# A Helical Minibinder on a DUF3168 Domain

The surface covered by the binder on this DUF3168 domain-containing protein ran from an arginine-bearing helix, through a short loop, onto a sheet of mixed nonpolar and charged side chains. The 90-residue minibinder met it with three helices and a connecting loop. All structures and binding effects described here were predicted by computation, and none was measured.

Target sequence: MDEVFWALLSGSSAVQSLVGERIFWGIAPQSAGLPYLVLNIISATDNPHMQGAGGFFQYRVQVDSYGADRSAARTLSRAVRGEINGTRAGEIRLILFDAEREIFESGADGRPFRISQDYIVTWRPDHG

Starting binder sequence: NEEDEIERFRRQEKERLRKLFRGMDKEELFEIIKLLVDFFKRRGGDDYNEERREFRRLFFEEAREFVKENFPDDEGEFEELFREFLRFMQ

The two are predicted to dock like this:
């Protein structure tokens, strides 16, 4: 699932024009230039008891759009949503936007703006 | 301007959802809807912003219209799912 999800974003001209190759699972390098994306799998399906073989799996994927200012973060977050919301790709049967929030971290000056988006990814292993 | 861009974005999402539903057979559509309702039931809290509620509503409304147009004999089953969704959105 994660390889297909990453490929959707990295293959998007709209996303690539903003972040280039700066799409990171888990955590971005400290030296990463803005803007960039950070991806995290927050949860996976807890329904192994779903009836029948070849059932669907669901992941909650958090996509964090980091920008030098609010406008840059919003532009990136909209490019991500415009690319992947309501799409299907291979074993990913559906990516659906679920939630969005702006996150302003207190503490150190110069912290980048972050817009955090949650996507529900419905996955069906390759077997009919 | 920003308002025009938001309106285009939402219109594009509607068209993308309609295209998505046309690519599904009935069994896949209903199974995905059931999975989404179950997923929403497990999520407690309401710390999410208004955009979450607006898009969830858009998705299910478009699915409802699609079912009415394409699978009218199954509208009753979908209405049960839609009522269940509304309990967790309001």

Each mutant was made from the working design, the best binder up to that point, and compared with it.

## The charged rim

The first mutant combined E13K and F40W and was a far poorer predicted binder. In the starting binder, Glu13 of helix 1 formed a salt bridge with target Arg81 and a hydrogen bond with Asn85, while Phe40 of helix 2 rested on target Ile120. The mutant could not be placed reliably on the target. Lysine may have repelled the arginine, or tryptophan may have crowded the sheet, but the two effects could not be separated.

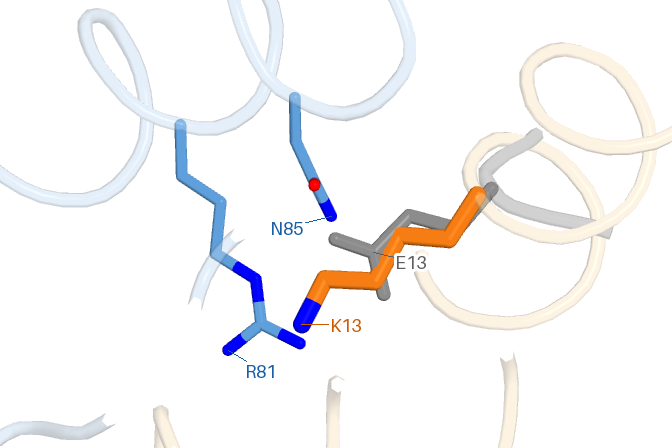
E13K near target Arg81 and Asn85, with the mutant laid onto the earlier pose, the old side chain gray, the new one orange and target residues blue. Only one of the repeated predictions is pictured each time, with dashes for its possible hydrogen bonds; the text goes by what most predictions agree on, which may be fewer bonds.

E28R, in helix 2, was computed to be strongly unfavorable. The binder's Glu28 had paired with target Arg88 and Arg93, and no dependable binding geometry emerged without it. The reversal presumably turned attraction into repulsion.

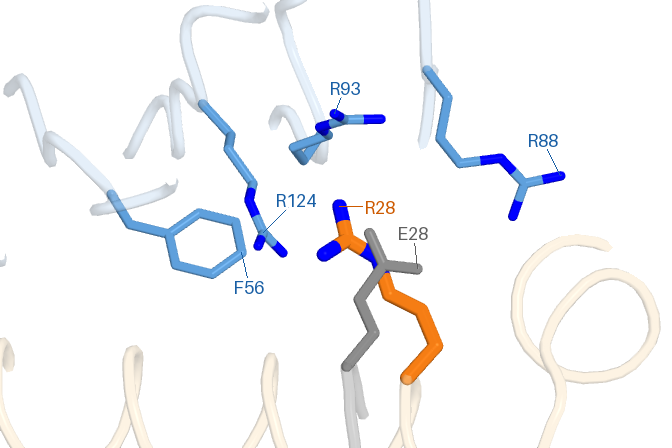
E28R with target Phe56, Arg88, Arg93 and Arg124.

## The strand around target Asp98

With R52P, early in helix 3, the design became a much better predicted binder. Arg52 had packed against target Asp98, whereas proline lay along Phe97, Asp98, Ala99 and Glu100. The binder's Arg56 gained a hydrogen bond to the Asp98 backbone, and the Leu35 backbone gained one to target Gln58. Proline is well tolerated in the first turn of a helix, and its compact ring may have let the binder settle closer to the strand. This mutant became the working design.

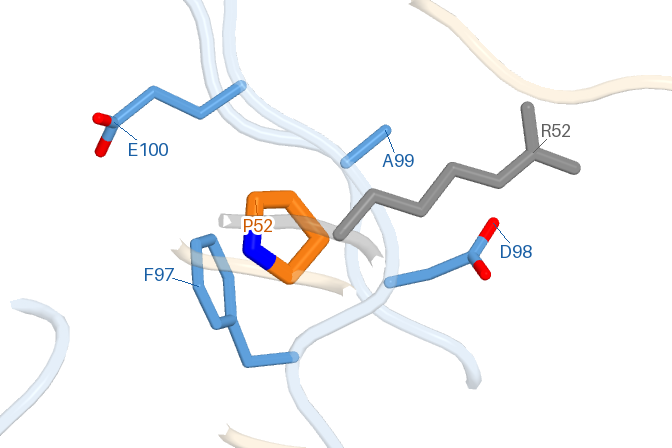
R52P with target Phe97, Asp98, Ala99 and Glu100.

## From the target's helix to its sheet

R16N, in helix 1, was expected to hurt binding. Arg16 had hydrogen-bonded to the backbone of target Gly82 and Asn85 and lain across Gly86 and Thr87; asparagine only grazed this region. Arginine's length and multiple donors probably suited the exposed carbonyls at the end of the target's helix.

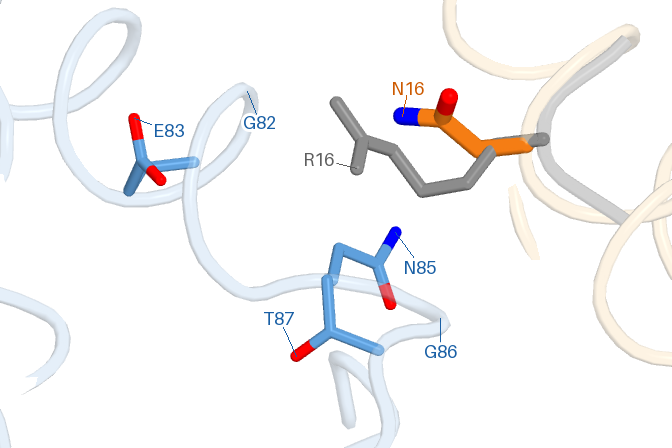
R16N with target Gly82, Glu83, Asn85, Gly86 and Thr87.

The mutant carrying K34L and R56H was a poorer predicted binder. In helix 2, Lys34 had touched target Met50, but leucine found no lasting partner. In helix 3, histidine at position 56 packed on target Leu96 and Asp98 and bonded to the Phe97 backbone, giving up arginine's salt bridge to Asp98. The binder's Glu13 also lost its hold on target Arg81 and Asn85. Either change could have contributed.

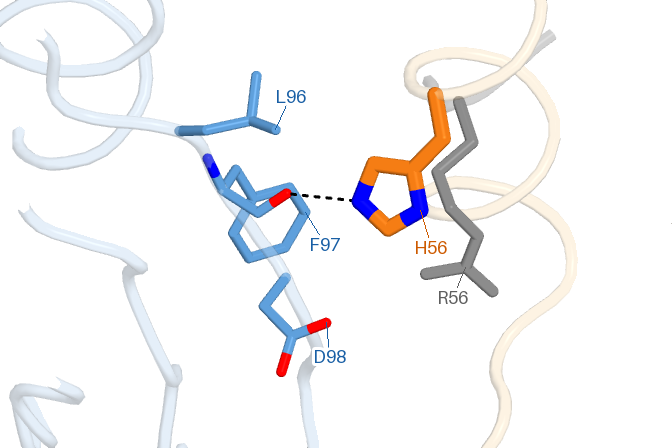
R56H with target Leu96, Phe97 and Asp98.

G23K, at the end of helix 1, was computed to be unfavorable. Glycine had scarcely reached target Arg88, and lysine packed against it, while the binder's Leu35 lost contact with target Gln58. The new contact brought positive groups together, and removing glycine may also have strained the turn into helix 2.

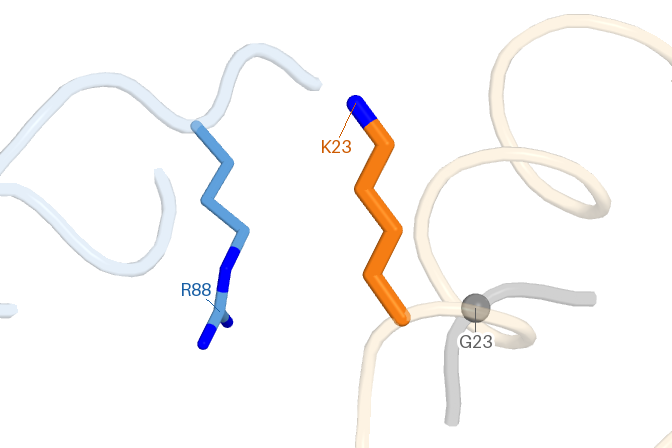
G23K with target Arg88.

After I32E, the design was expected to be a far weaker binder. Ile32, in helix 2, had packed on target Leu94, and the mutant adopted no trustworthy pose. A carboxylate is costly to bury against a leucine, which probably explains the damage.

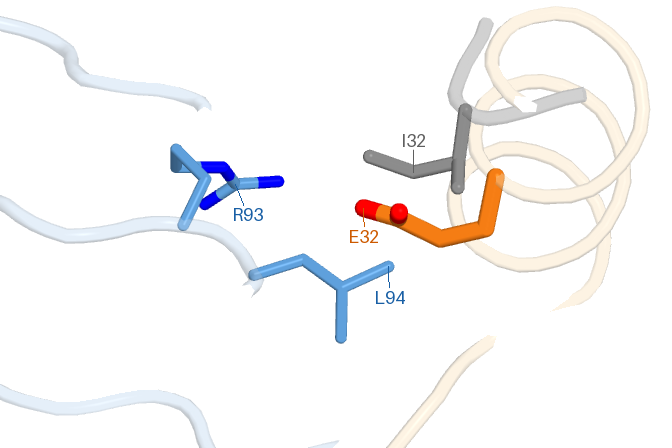
I32E with target Arg93 and Leu94.

## The binder's loop and helix 3

D47K, in the loop before helix 3, gave a poorer predicted binder. Asp47 had only brushed target Ala99 and Glu100, and lysine made no persistent contact, even with the acidic Glu100 available. These slight contacts did little to explain the result.

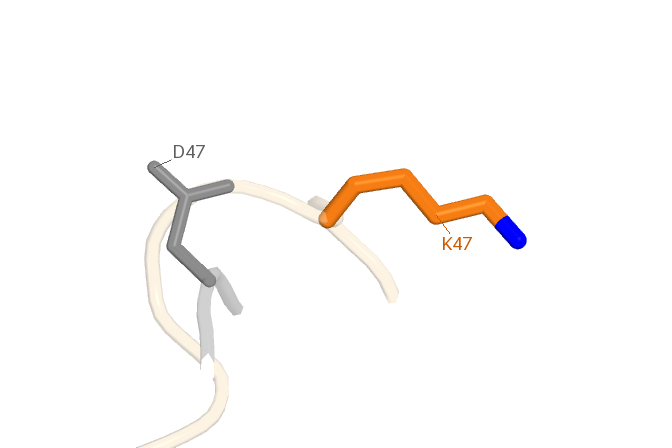
D47K, with the old binder laid onto the new pose and no target residue near enough to draw.

Together, Y48F and F55V were expected to help. Neither tyrosine nor phenylalanine at loop position 48 engaged the target steadily. In helix 3, Phe55 had packed on target Asn85, Leu96 and Phe97, and valine kept the nonpolar partners Leu96 and Phe97. The binder's Phe59 gained contact with target Leu94 and Asp47 with Ala99, although Glu28 lost its bridge to Arg88. A smaller side chain may have eased the fit, but neither change was tested alone. Both entered the working design.

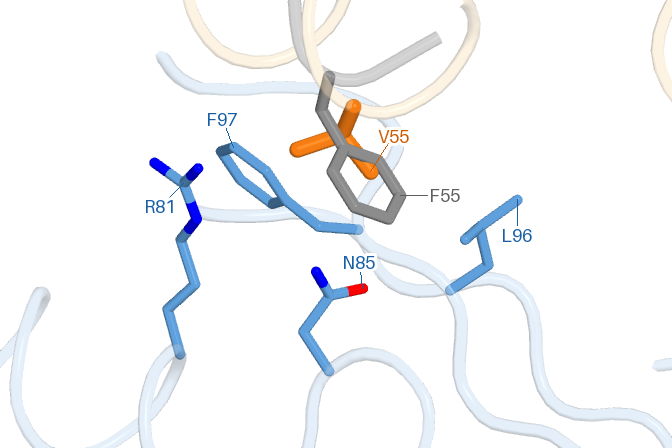
F55V with target Arg81, Asn85, Leu96 and Phe97.

The pairing of D47E with E51M was computed to be highly unfavorable. The binder's Asp47 had by then packed on target Ala99 and bonded to the Glu100 backbone, while Glu51 of helix 3 formed a salt bridge with target Arg81. Neither replacement held a contact. The binder shifted, making new contacts with target Arg88 and Arg124 as Phe9 and Glu13 left Arg81.

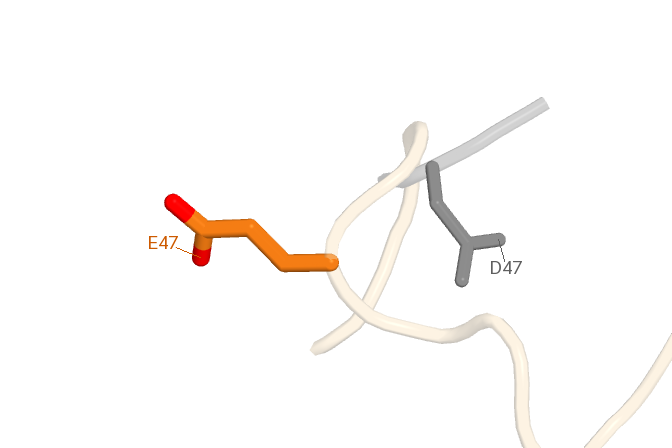
D47E, with the old binder laid onto the new pose and no target residue within drawing range.

## Contacts across the three helices

F9N with F59E produced a much poorer predicted binder. Phe9 of helix 1 had covered target Arg81 and Gly82, and Phe59 of helix 3 had covered Leu94 and Leu96. Both polar replacements disengaged, and the binder moved, forming salt bridges to target Arg124 while Glu13 lost Arg81. The rings probably helped to seat the helices, though their separate contributions were unknown.

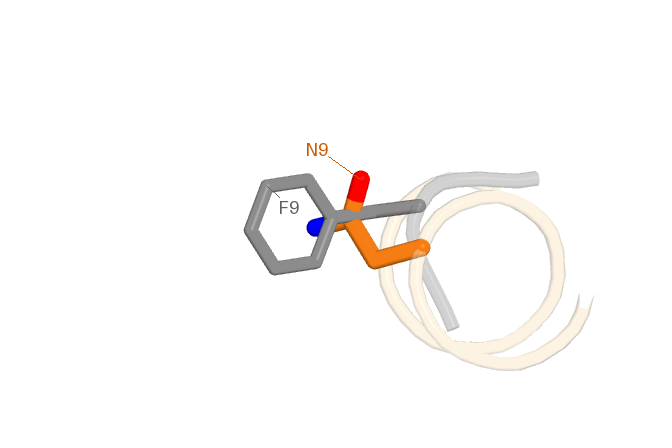
F9N, with the old binder laid onto the new pose and no target residue close enough to appear.

R16N combined with L36V was expected to hurt considerably. This time the binder's Asn16 kept the backbone hydrogen bonds to target Gly82 and Asn85. In helix 2, Leu36 had spanned target Leu96 and Ile120, but valine reached only Leu96. Since R16N alone had cost less, the shortened side chain at 36 plausibly added to the penalty, although that comparison involved an earlier working design.

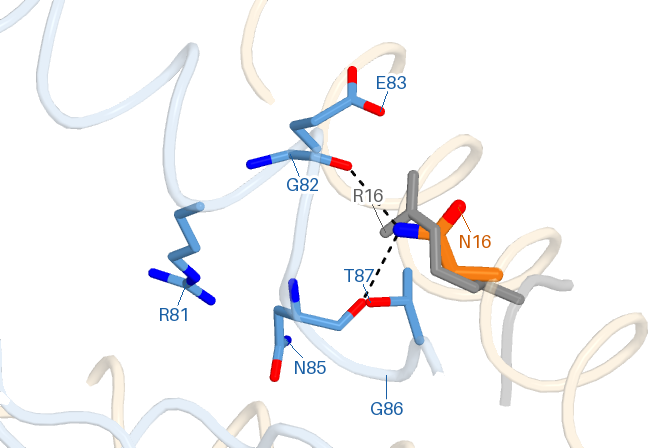
R16N with target Arg81, Gly82, Glu83, Asn85, Gly86 and Thr87.

On its own, E51M gave a poorer predicted binder. Methionine offered nothing in place of the salt bridge to target Arg81, and the pose again shifted, with the binder's Phe9 and Glu13 losing that arginine. Glu51 therefore appeared to help hold helix 1 in position too. The larger penalty of the earlier double mutant suggested that D47E had done further harm.

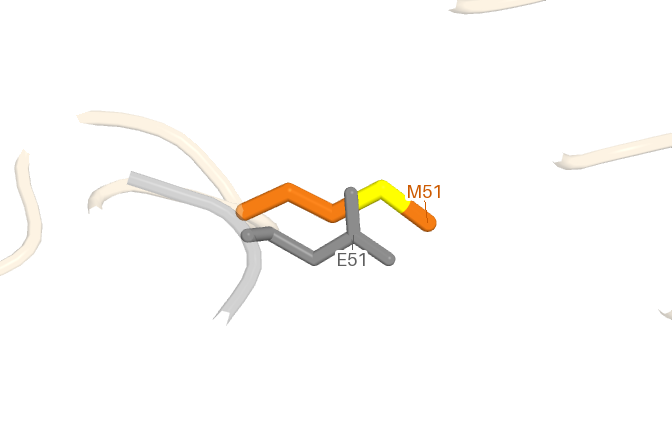
E51M, with the old binder laid onto the new pose and no target residue near enough to show.

R56H alone was computed to be unfavorable. The binder's histidine again bonded to the backbone of target Phe97 and packed on Asp98, but lacked arginine's salt bridge and backbone hydrogen bond to Asp98. Shorter and mostly uncharged at neutral pH, it seemed an inadequate partner for the aspartate in both mutants that carried it.

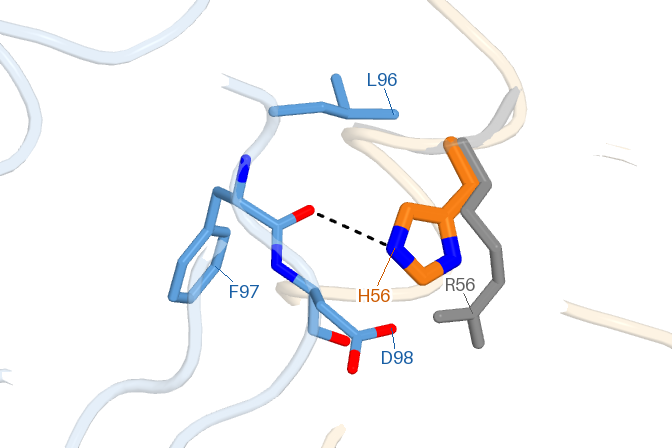
R56H with target Leu96, Phe97 and Asp98.

With F39I, in helix 2, the design was expected to be a weaker binder. Phe39 had lain across target Gln58, Arg60 and Ile120, and isoleucine no longer reached Arg60. The binder's Leu35 and Arg42 also lost their hydrogen bonds to Gln58. A flat aromatic ring probably covered this stretch of sheet better than a branched chain.

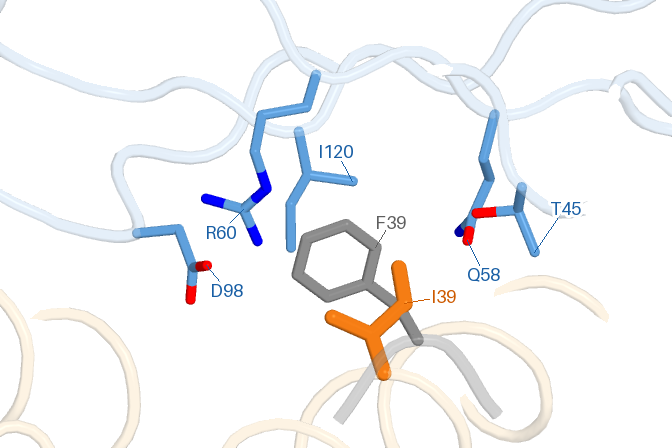
F39I with target Thr45, Gln58, Arg60, Asp98 and Ile120.

I32L was expected to hurt. In this working design, the binder's Ile32 made only glancing contact with target Phe56, Arg93, Leu94 and Thr122. Leucine packed more definitely on Leu94 and Thr122, but the binder's Glu28 lost its salt bridge to target Arg93. Alongside I32E, this suggested that both nonpolar character and shape mattered here.

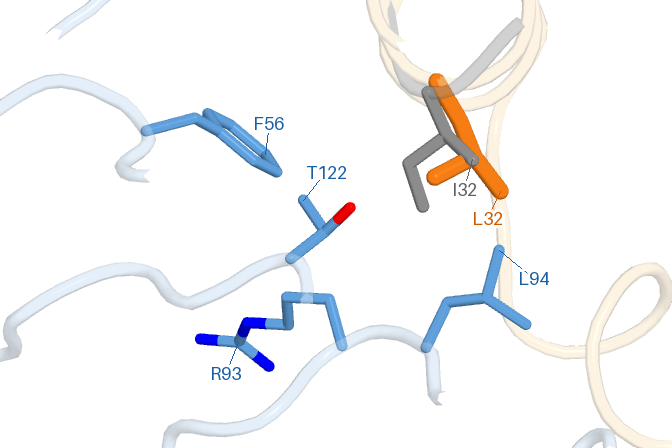
I32L with target Phe56, Arg93, Leu94 and Thr122.

The E13D mutant was a better predicted binder. Aspartate preserved the salt bridge to target Arg81 and the hydrogen bond to Asn85. Earlier in helix 1, the binder's Glu2 and Glu5 gained salt bridges to target Arg74 and Arg78, and Phe9 extended its packing to Arg78. The shorter acid may have drawn the two helices together, outweighing contacts lost at target Arg88 and Ala99. The change was kept.

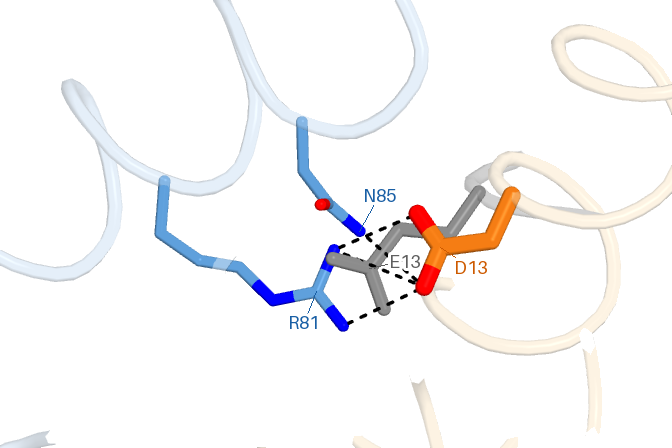
E13D with target Arg81 and Asn85.

## The interface as a whole

The best design overall carried E13D, Y48F, R52P and F55V. It was a far better predicted binder than the starting design, and its interface was modelled with confidence.

Final binder sequence: NEEDEIERFRRQDKERLRKLFRGMDKEELFEIIKLLVDFFKRRGGDDFNEEPREVRRLFFEEAREFVKENFPDDEGEFEELFREFLRFMQ

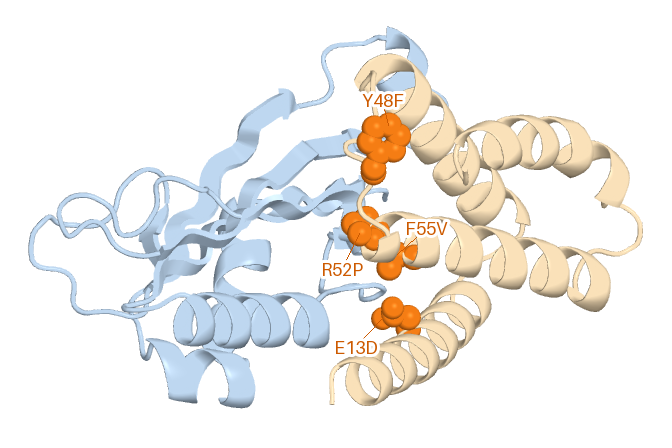
The final complex, with the target pale blue, the binder pale orange and side chains that differ from the start shown as orange spheres.

The predictions favored acidic side chains opposite the target's arginines: binder Asp13 and Glu51 at Arg81, and Glu28 at Arg93, with Glu2 and Glu5 extending the pattern to Arg74 and Arg78. Binder arginines suited position 16, against the backbone around target Gly82, and position 56, against target Asp98.

On the sheet, the predictions favored closely fitted nonpolar groups. Binder Ile32, Leu36 and Phe59 faced the patch of target Leu94, Leu96 and Ile120, and Phe39 extended the cover to Arg60, while Phe9 played a similar part on the target's helix. Compact residues suited the strand around target Phe97, with the clearest evidence for proline at binder position 52; Val55 was supported only together with Phe48.

The changes to avoid, by these predictions, were positive charges beside target arginines, a carboxylate against target Leu94, loss of the salt bridges to Arg81 or Asp98, and replacement of the binder's Asp47 or Gly23. Added contact was no guarantee of stronger predicted binding, since G23K and I32L both gained packing locally while costing polar interactions elsewhere.